Reshaping a nanobody against a phage integrase domain

The target is a Clostridium protein containing a phage integrase N-terminal SAM-like domain, and the sequence used here may cover only that domain. The site is a helical surface mixing tyrosines and aliphatic side chains with polar and charged ones.

Target sequence: MSELRNKMKMYMELKGYSSITIKYYLRNISNFAKFYNKSPQLLGEKEINGYLYYCITEKQLTERSVNIIYSTLKLLYTKILM

Starting nanobody: QVQLQESGGGLVQAGGSLTLSCAVSGLTFSNFNMGWFRQAPGKEREFVAAIRASDGSTYYTDSVKGRFTISRDNAKNTVFLQMNSLKPEDTAVYYCAANFNLFRRISGDPSIYVYWGQGTQVTVSS

The two are predicted to dock like this:
Amino acid sequence: MSELRNKMKMYMELKGYSSITIKYYLRNISNFAKFYNKSPQLLGEKEINGYLYYCITEKQLTERSVNIIYSTLKLLYTKILM
Amino acid sequence: QVQLQESGGGLVQAGGSLTLSCAVSGLTFSNFNMGWFRQAPGKEREFVAAIRASDGSTYYTDSVKGRFTISRDNAKNTVFLQMNSLKPEDTAVYYCAANFNLFRRISGDPSIYVYWGQGTQVTVSS
């Protein structure tokens, strides 16, 4: 978790993301990991889709909020975890 | 509220053609891969076709290759299944489904699709 968090933070800083955006993205990753009680490295497409579905249906998050979480997880898995 | 609504099903003679549509609302359509599945009586739901959000890549189960074409219209939030050279074996309820476009691959595994339509009946008579 701390190693992954630092890698994500460093990547986002190098790409010029605002400190506020980085804070939200890191929080989103933490919440995702806590939901499954596992490191994101151990999770895959089924868990990601399940989590986003939970955010929409159970937490009733707005489309905008879900899109931000979606963008977070897409960045994590396509750029950080590959 | 997310809704997937299939239409275009019906009764058609063997060798005929039919176009299914799936109208999607309540989600950002461009973020989703779309798929078609079908279920014949007494059988498990099976993958038919899928189309990726990012590049429009298409994938088909072997039994429909060359006969079925999946497409999407992002401006209309709609996915289509053009079915040609229909056979009695194609008789089933056809379901539209969606999953988030997060990865470079597309899957026919129904367990990763999180939104499903109610289905539309296709009946192919001999």
């Amino acid at each position: 978790m701390s190693e992954l968090r630092n890698k994500m933070k460093m990547y986002m800083e190098l790409k010029g993301y605002s400190s506020i955006t980085i804070k939200y993205y890191l929080r989103n990753i933490s919440n995702f990991a806590k939901f499954y009680n596992k490191s994101p490295q151990l999770l895959g497409e089924k868990e990601i889709n399940g989590y986003l579905y939970y955010c929409i249906t159970e937490k009733q998050l707005t489309e905008r909020s879900v899109n931000i979480i979606y963008s977070t997880l897409k960045l994590l898995y396509t750029k950080i975890l590959m | 509220q997310v809704q997937l609504q299939e239409s275009g099903g019906g009764l058609v003679q063997a060798g005929g053609s039919l176009t299914l549509s799936c109208a999607v609302s309540g989600l950002t359509f461009s973020n989703f891969n779309m798929g078609w599945f079908r279920q014949a009586p007494g059988k498990e739901r099976e993958f038919v076709a899928a189309i990726r959000a990012s590049d429009g890549s298409t994938y088909y189960t072997d039994s429909v290759k060359g006969r079925f074409t999946i497409s999407r219209d992002n401006a209309k939030n709609t996915v289509f299944l053009q079915m040609n050279s229909l056979k009695p074996e194609d008789t089933a309820v056809y379901y539209c489904a969606a999953n988030f476009n997060l990865f470079r691959r597309i899957s026919g595994d129904p367990s990763i699709y999180v939104y499903w339509g109610q289905g539309t009946q296709v009946t192919v008579s001999s």

All structures and binding outcomes here are computer predictions, not measurements. Numbering runs sequentially along each chain and follows no antibody scheme.

The nanobody initially meets the target through CDR1 (T28 and N31) and CDR3 (F100 to F103, I112, V114 and Y115). Each trial swaps binder residues in the incumbent, the best design so far.

1. Q: Binder L27 grazes target E63, while V114 rests against target N49 and Y53. What does L27→R/V114→W do?
A: The pair is predicted to impair binding and is dropped. No reliable pose emerges, so contacts cannot explain the result. Both swaps add bulk, and either could be responsible.

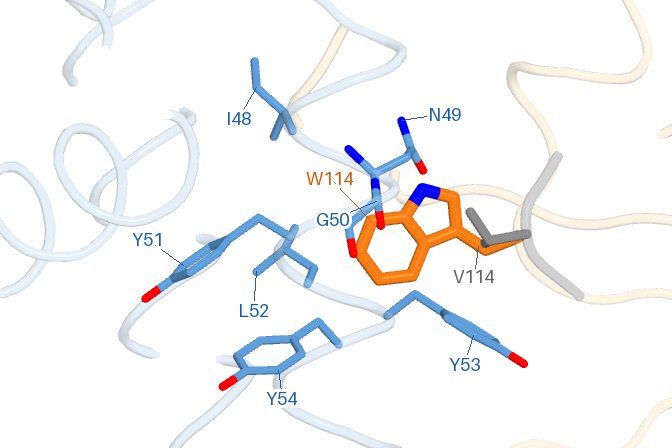
V114→W on the earlier pose near target N49 and Y53, with the old side chain gray, the new one orange and target residues blue. The close-ups each come from a single predicted structure, whose polar contacts are dashed; the text follows the consensus of the predictions, so the two can differ.

2. Q: Binder N101 makes a backbone hydrogen bond with target Y70, and F103 lies against target E45 and Y77. How does N101→M/F103→Y fare?
A: It ranks worse, and the starting design stays. The variant's placement is uncertain, and the effect of replacing the amide cannot be separated from that of adding a ring hydroxyl.

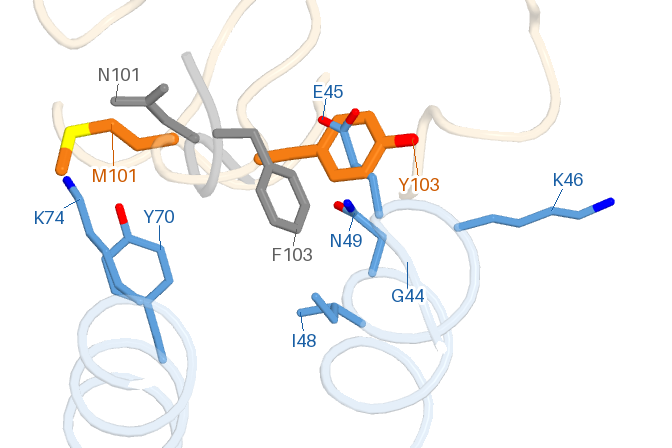
N101→M/F103→Y on the earlier pose, near target E45, Y70 and K74.

3. Q: With binder N101 bonded to target Y70 and V114 against target N49 and Y53, what comes of N101→D/V114→P?
A: Predicted binding is improved, and both swaps carry forward. D101 has backbone hydrogen bonds with target Y70 and now K74, while P114 keeps valine's partners. Aspartate may complement the lysine's positive charge, and proline may stiffen the loop, but neither swap is tested alone here.

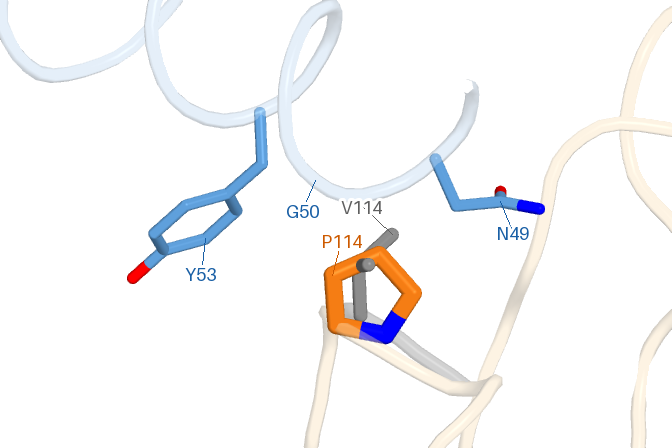
V114→P beside target N49, G50 and Y53.

4. Q: Binder L27 skims target E63, and Y115 leans on target Y53 and I56. What happens with L27→V/Y115→I?
A: Predicted affinity increases, making this the incumbent. V27 lightly brushes target I56 and E63, and I115 retains only target Y53. Elsewhere, binder R105 gains a salt bridge to target E45 and T28 settles against target E63, while hydrogen bonds to target N67 and K74 disappear. Smaller side chains may let the loops reseat, though these mixed changes single out no cause.

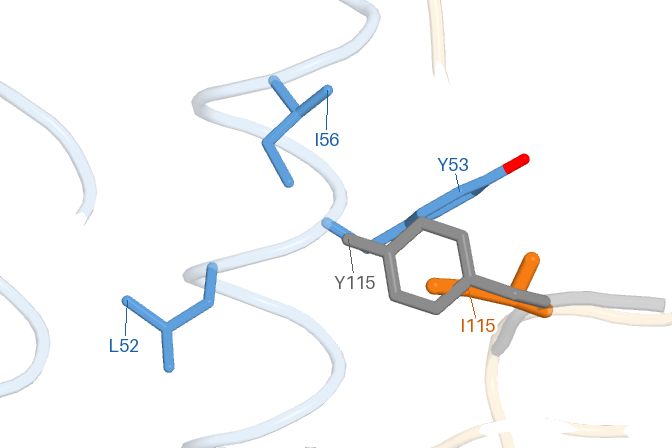
Y115→I beside target L52, Y53 and I56.

5. Q: Binder N31 hydrogen-bonds to target N67 and sits against target Y70. What is the effect of N31→F?
A: Predicted binding is sharply reduced, and the swap is discarded. F31 contacts target E63 and N67, but lacks both the hydrogen bond and the contact with target Y70. A phenyl ring cannot replace an amide's polar pairing, which probably contributes.

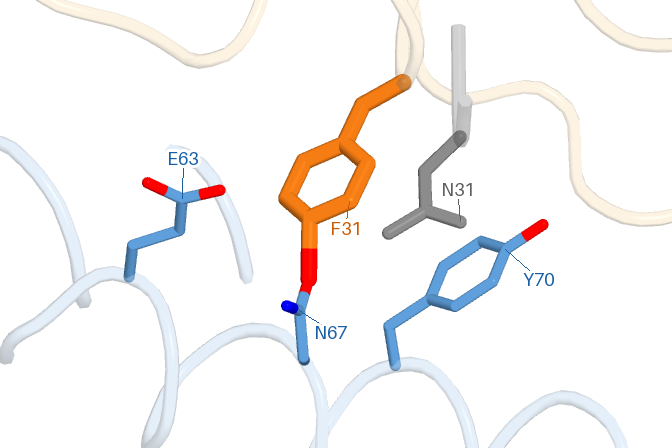
N31→F with target E63, N67 and Y70.

6. Q: Binder N31 engages target N67 and Y70, while F103 touches target E45, Y77 and T78. Where does N31→D/F103→V rank?
A: Far worse, so the incumbent holds. There is no dependable pose to inspect. The added charge, the lost aromatic surface or both could be at fault.

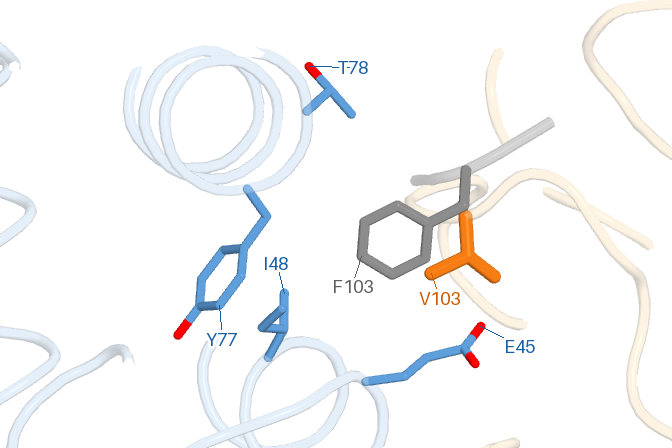
F103→V among target E45, I48, Y77 and T78.

7. Q: Binder F100 nestles against target N49, L52 and Y70, with a backbone hydrogen bond to that asparagine. What does F100→V change?
A: It is predicted to be harmful, and phenylalanine stays. V100 preserves the backbone bond and still reaches target L52 and Y70, but loses the packing against target N49. Other contacts shift too, yet the simplest reading is that valine fills this largely hydrophobic patch less completely.

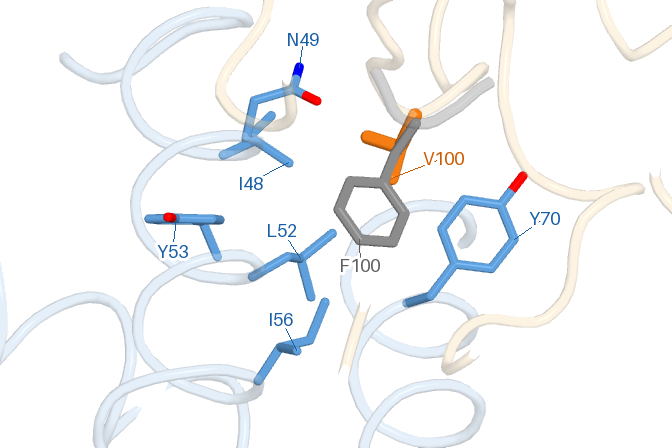
F100→V among target residues including N49, L52 and Y70.

8. Q: What about N31→D alone, at the binder asparagine that meets target N67 and Y70?
A: Predicted affinity decreases steeply, and the swap is rejected. No trustworthy pose results. Aspartate is nearly the same shape as asparagine, but its side chain is charged and cannot donate a hydrogen bond, suggesting that size alone is insufficient here. This swap could account for trial 6, leaving the effect of F103→V unknown.

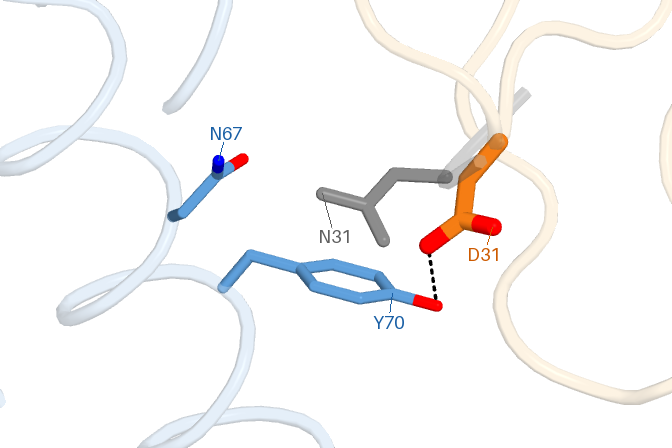
N31→D beside target N67 and Y70.

9. Q: Binder L102 lies against target I48 and Y70. How does L102→K turn out?
A: It is predicted to impair binding severely, so leucine remains. The complex cannot be modelled with confidence. Plausibly, a charged amine suits these hydrophobic neighbours poorly, and nearby target K74 may repel it.

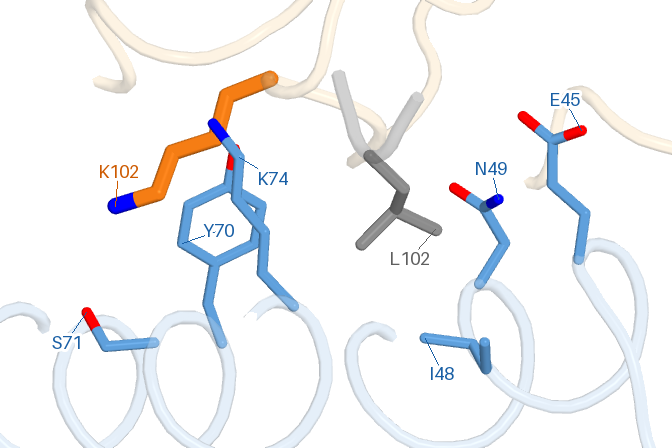
L102→K on the earlier pose, near target I48, Y70 and K74.

10. Q: Binder S111 makes only glancing contact with target K46. What follows from S111→W?
A: The variant ranks far worse and is set aside. Its contacts are unresolved, but tryptophan may crowd the interface or distort CDR3. A light contact does not necessarily mean there is room to spare.

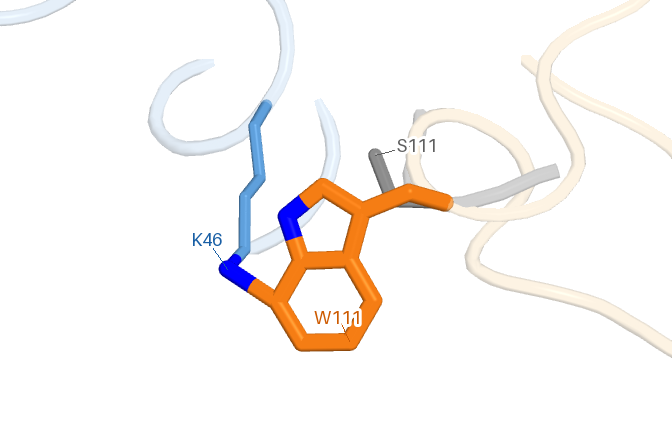
S111→W beside target K46.

11. Q: Binder N99 just reaches target N49. What does N99→G do?
A: The swap is predicted to be helpful and joins the incumbent. G99 itself still hardly meets target N49. However, binder F100 adds target V66, S111 closes on target K46 and T28 regains its hydrogen bond to target N67, while F103 leaves target T78. Glycine's small size and backbone freedom may help its neighbours settle.

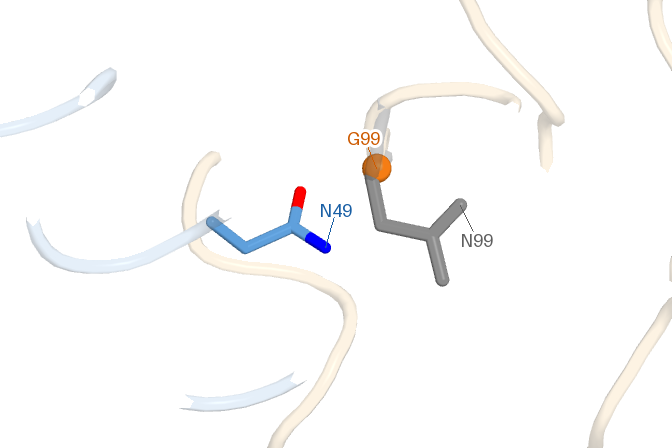
N99→G beside target N49.

12. Q: Binder F100 now spans target N49, L52, I56, V66 and Y70, and F103 meets target E45 and Y77. How does F100→R/F103→S fare?
A: Predicted binding is greatly reduced, and neither swap is kept. No firm pose is found. Exchanging two aromatic rings for charged and polar groups likely removes much hydrophobic packing, although each swap's share is unknown.

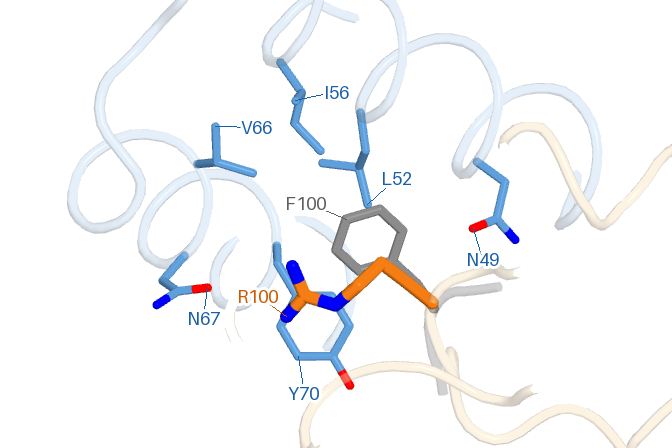
F100→R among target residues including L52, I56, V66 and Y70.

13. Q: Binder D101 has a backbone hydrogen bond with target Y70; I112 has one with target N49 and touches target E45. What comes of D101→N/I112→F?
A: The pair is predicted to be very harmful, leaving the incumbent in place. Without a credible pose, contacts offer no explanation. Lost charge at binder position 101 and crowding at 112 are both possibilities.

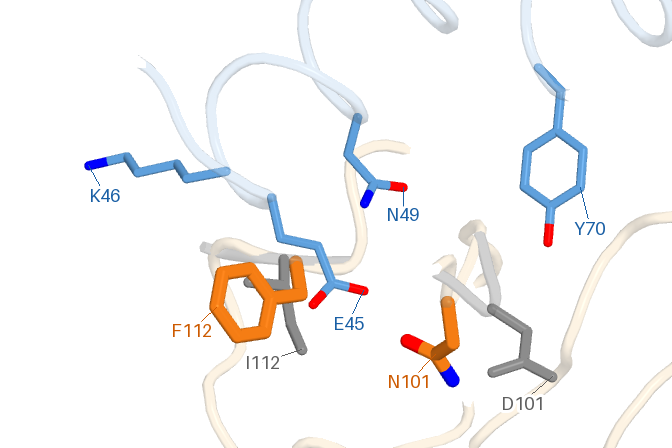
D101→N/I112→F with target E45, K46, N49 and Y70.

14. Q: Binder N31 still bonds to target N67 and touches target Y70. How does N31→F behave with G99 present?
A: It ranks far worse and is dropped. This time the binder has no well-defined placement. Any flexibility from the glycine apparently fails to compensate for the missing amide.

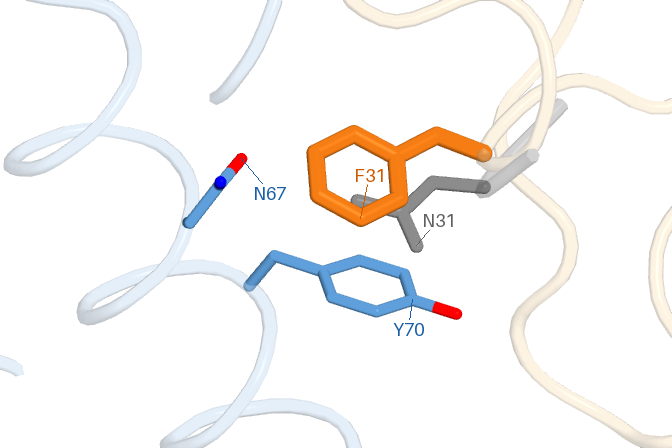
N31→F beside target N67 and Y70.

15. Q: Binder R104 has no consistent contact with the target. What happens with R104→S?
A: Predicted affinity increases, and serine carries forward. S104 hydrogen-bonds to target E45 through both backbone and side chain. That glutamate also gains a backbone bond with binder F103 and packing from L102, while losing binder I112. Although arginine offers the opposite charge, a short hydroxyl side chain may let the loop approach closely enough to form these bonds.

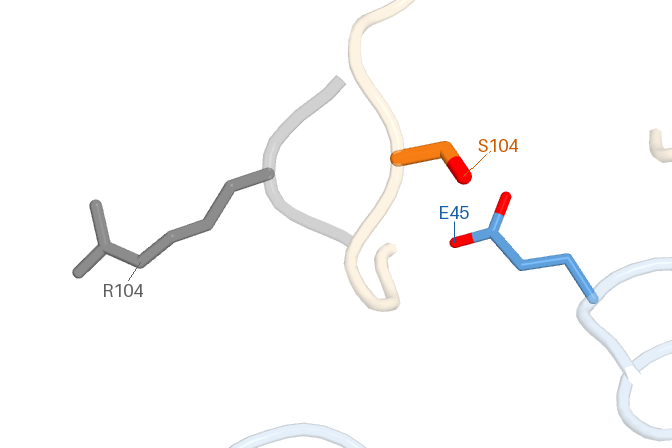
R104→S beside target E45, with the old binder laid onto the new pose.

16. Q: With S104 in place, binder N31 keeps its contacts with target N67 and Y70. What does N31→F do now?
A: Predicted binding is strongly reduced, so asparagine stays. F31 touches both target residues but forms no hydrogen bond, and the bonds from binder F103 and S104 to target E45 vanish. The ring may shift the binder enough to disturb CDR3 as well.

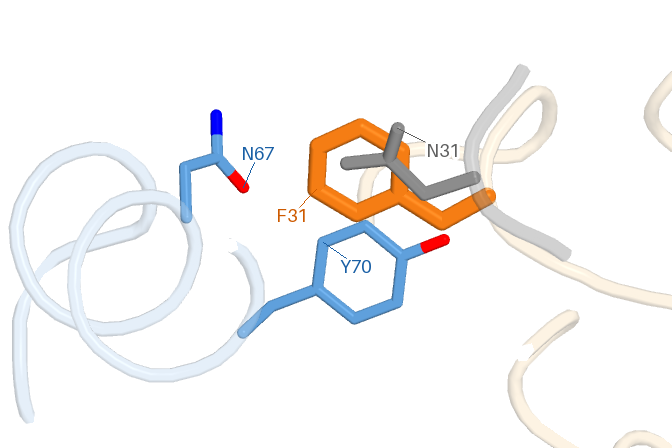
N31→F with target N67 and Y70.

17. Q: Binder N31 meets target N67 and Y70, and I115 rests on target Y53. Where does N31→F/I115→Y rank?
A: Far worse, and the incumbent stands. Y115 reaches target Y53 and I56, F31 lies against target N67 and Y70 without a hydrogen bond, and binder F100 loses target V66. Earlier trials make N31→F the likely cause, while the tyrosine's own effect is not isolated.

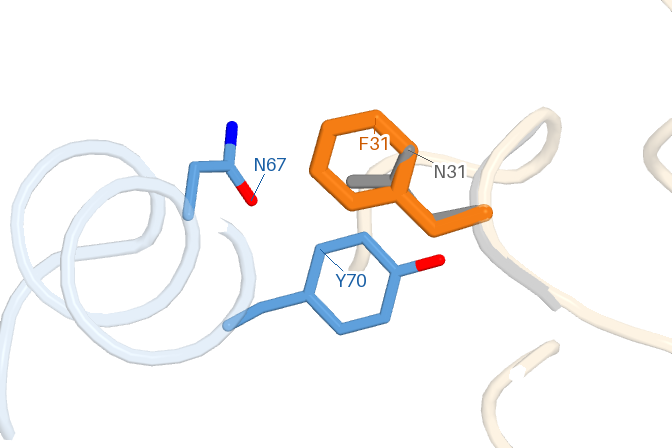
N31→F next to target N67 and Y70.

The overall best design comes from trial 15 and carries L27→V/N99→G/N101→D/R104→S/V114→P/Y115→I. It ranks far better than the start, and its interface is predicted with confidence.

Final nanobody: QVQLQESGGGLVQAGGSLTLSCAVSGVTFSNFNMGWFRQAPGKEREFVAAIRASDGSTYYTDSVKGRFTISRDNAKNTVFLQMNSLKPEDTAVYYCAAGFDLFSRISGDPSIYPIWGQGTQVTVSS

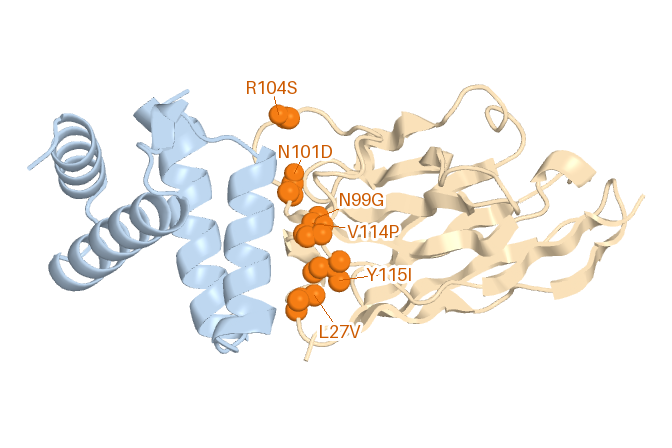
The final complex, with the target pale blue, the binder pale orange and side chains that differ from the start as orange spheres.

What does this target want from a binder? The predictions favor a hydrophobic CDR3 centre: aromatic F100 over target L52, I56, V66 and Y70, aliphatic L102 against target I48 and Y70, and F103 by target I48 and Y77, though the need for that last ring is never tested alone.

Around this centre they favor compact polar side chains. Binder N31 offers a neutral amide to target N67, T28 bonds to target E63 and N67, and S104 bonds to target E45. Glycine suits binder position 99. Binder P114 and I115 cover target Y53, but their support comes only from paired swaps, with D101 and V27 respectively.

The predictions disfavor phenylalanine or aspartate at binder position 31, shrinking F100 to valine, a positive charge at 102 and a bulky tryptophan at 111. On this surface, they favor preserving the main contact residues and adjusting the loop positions around them, mostly toward smaller side chains.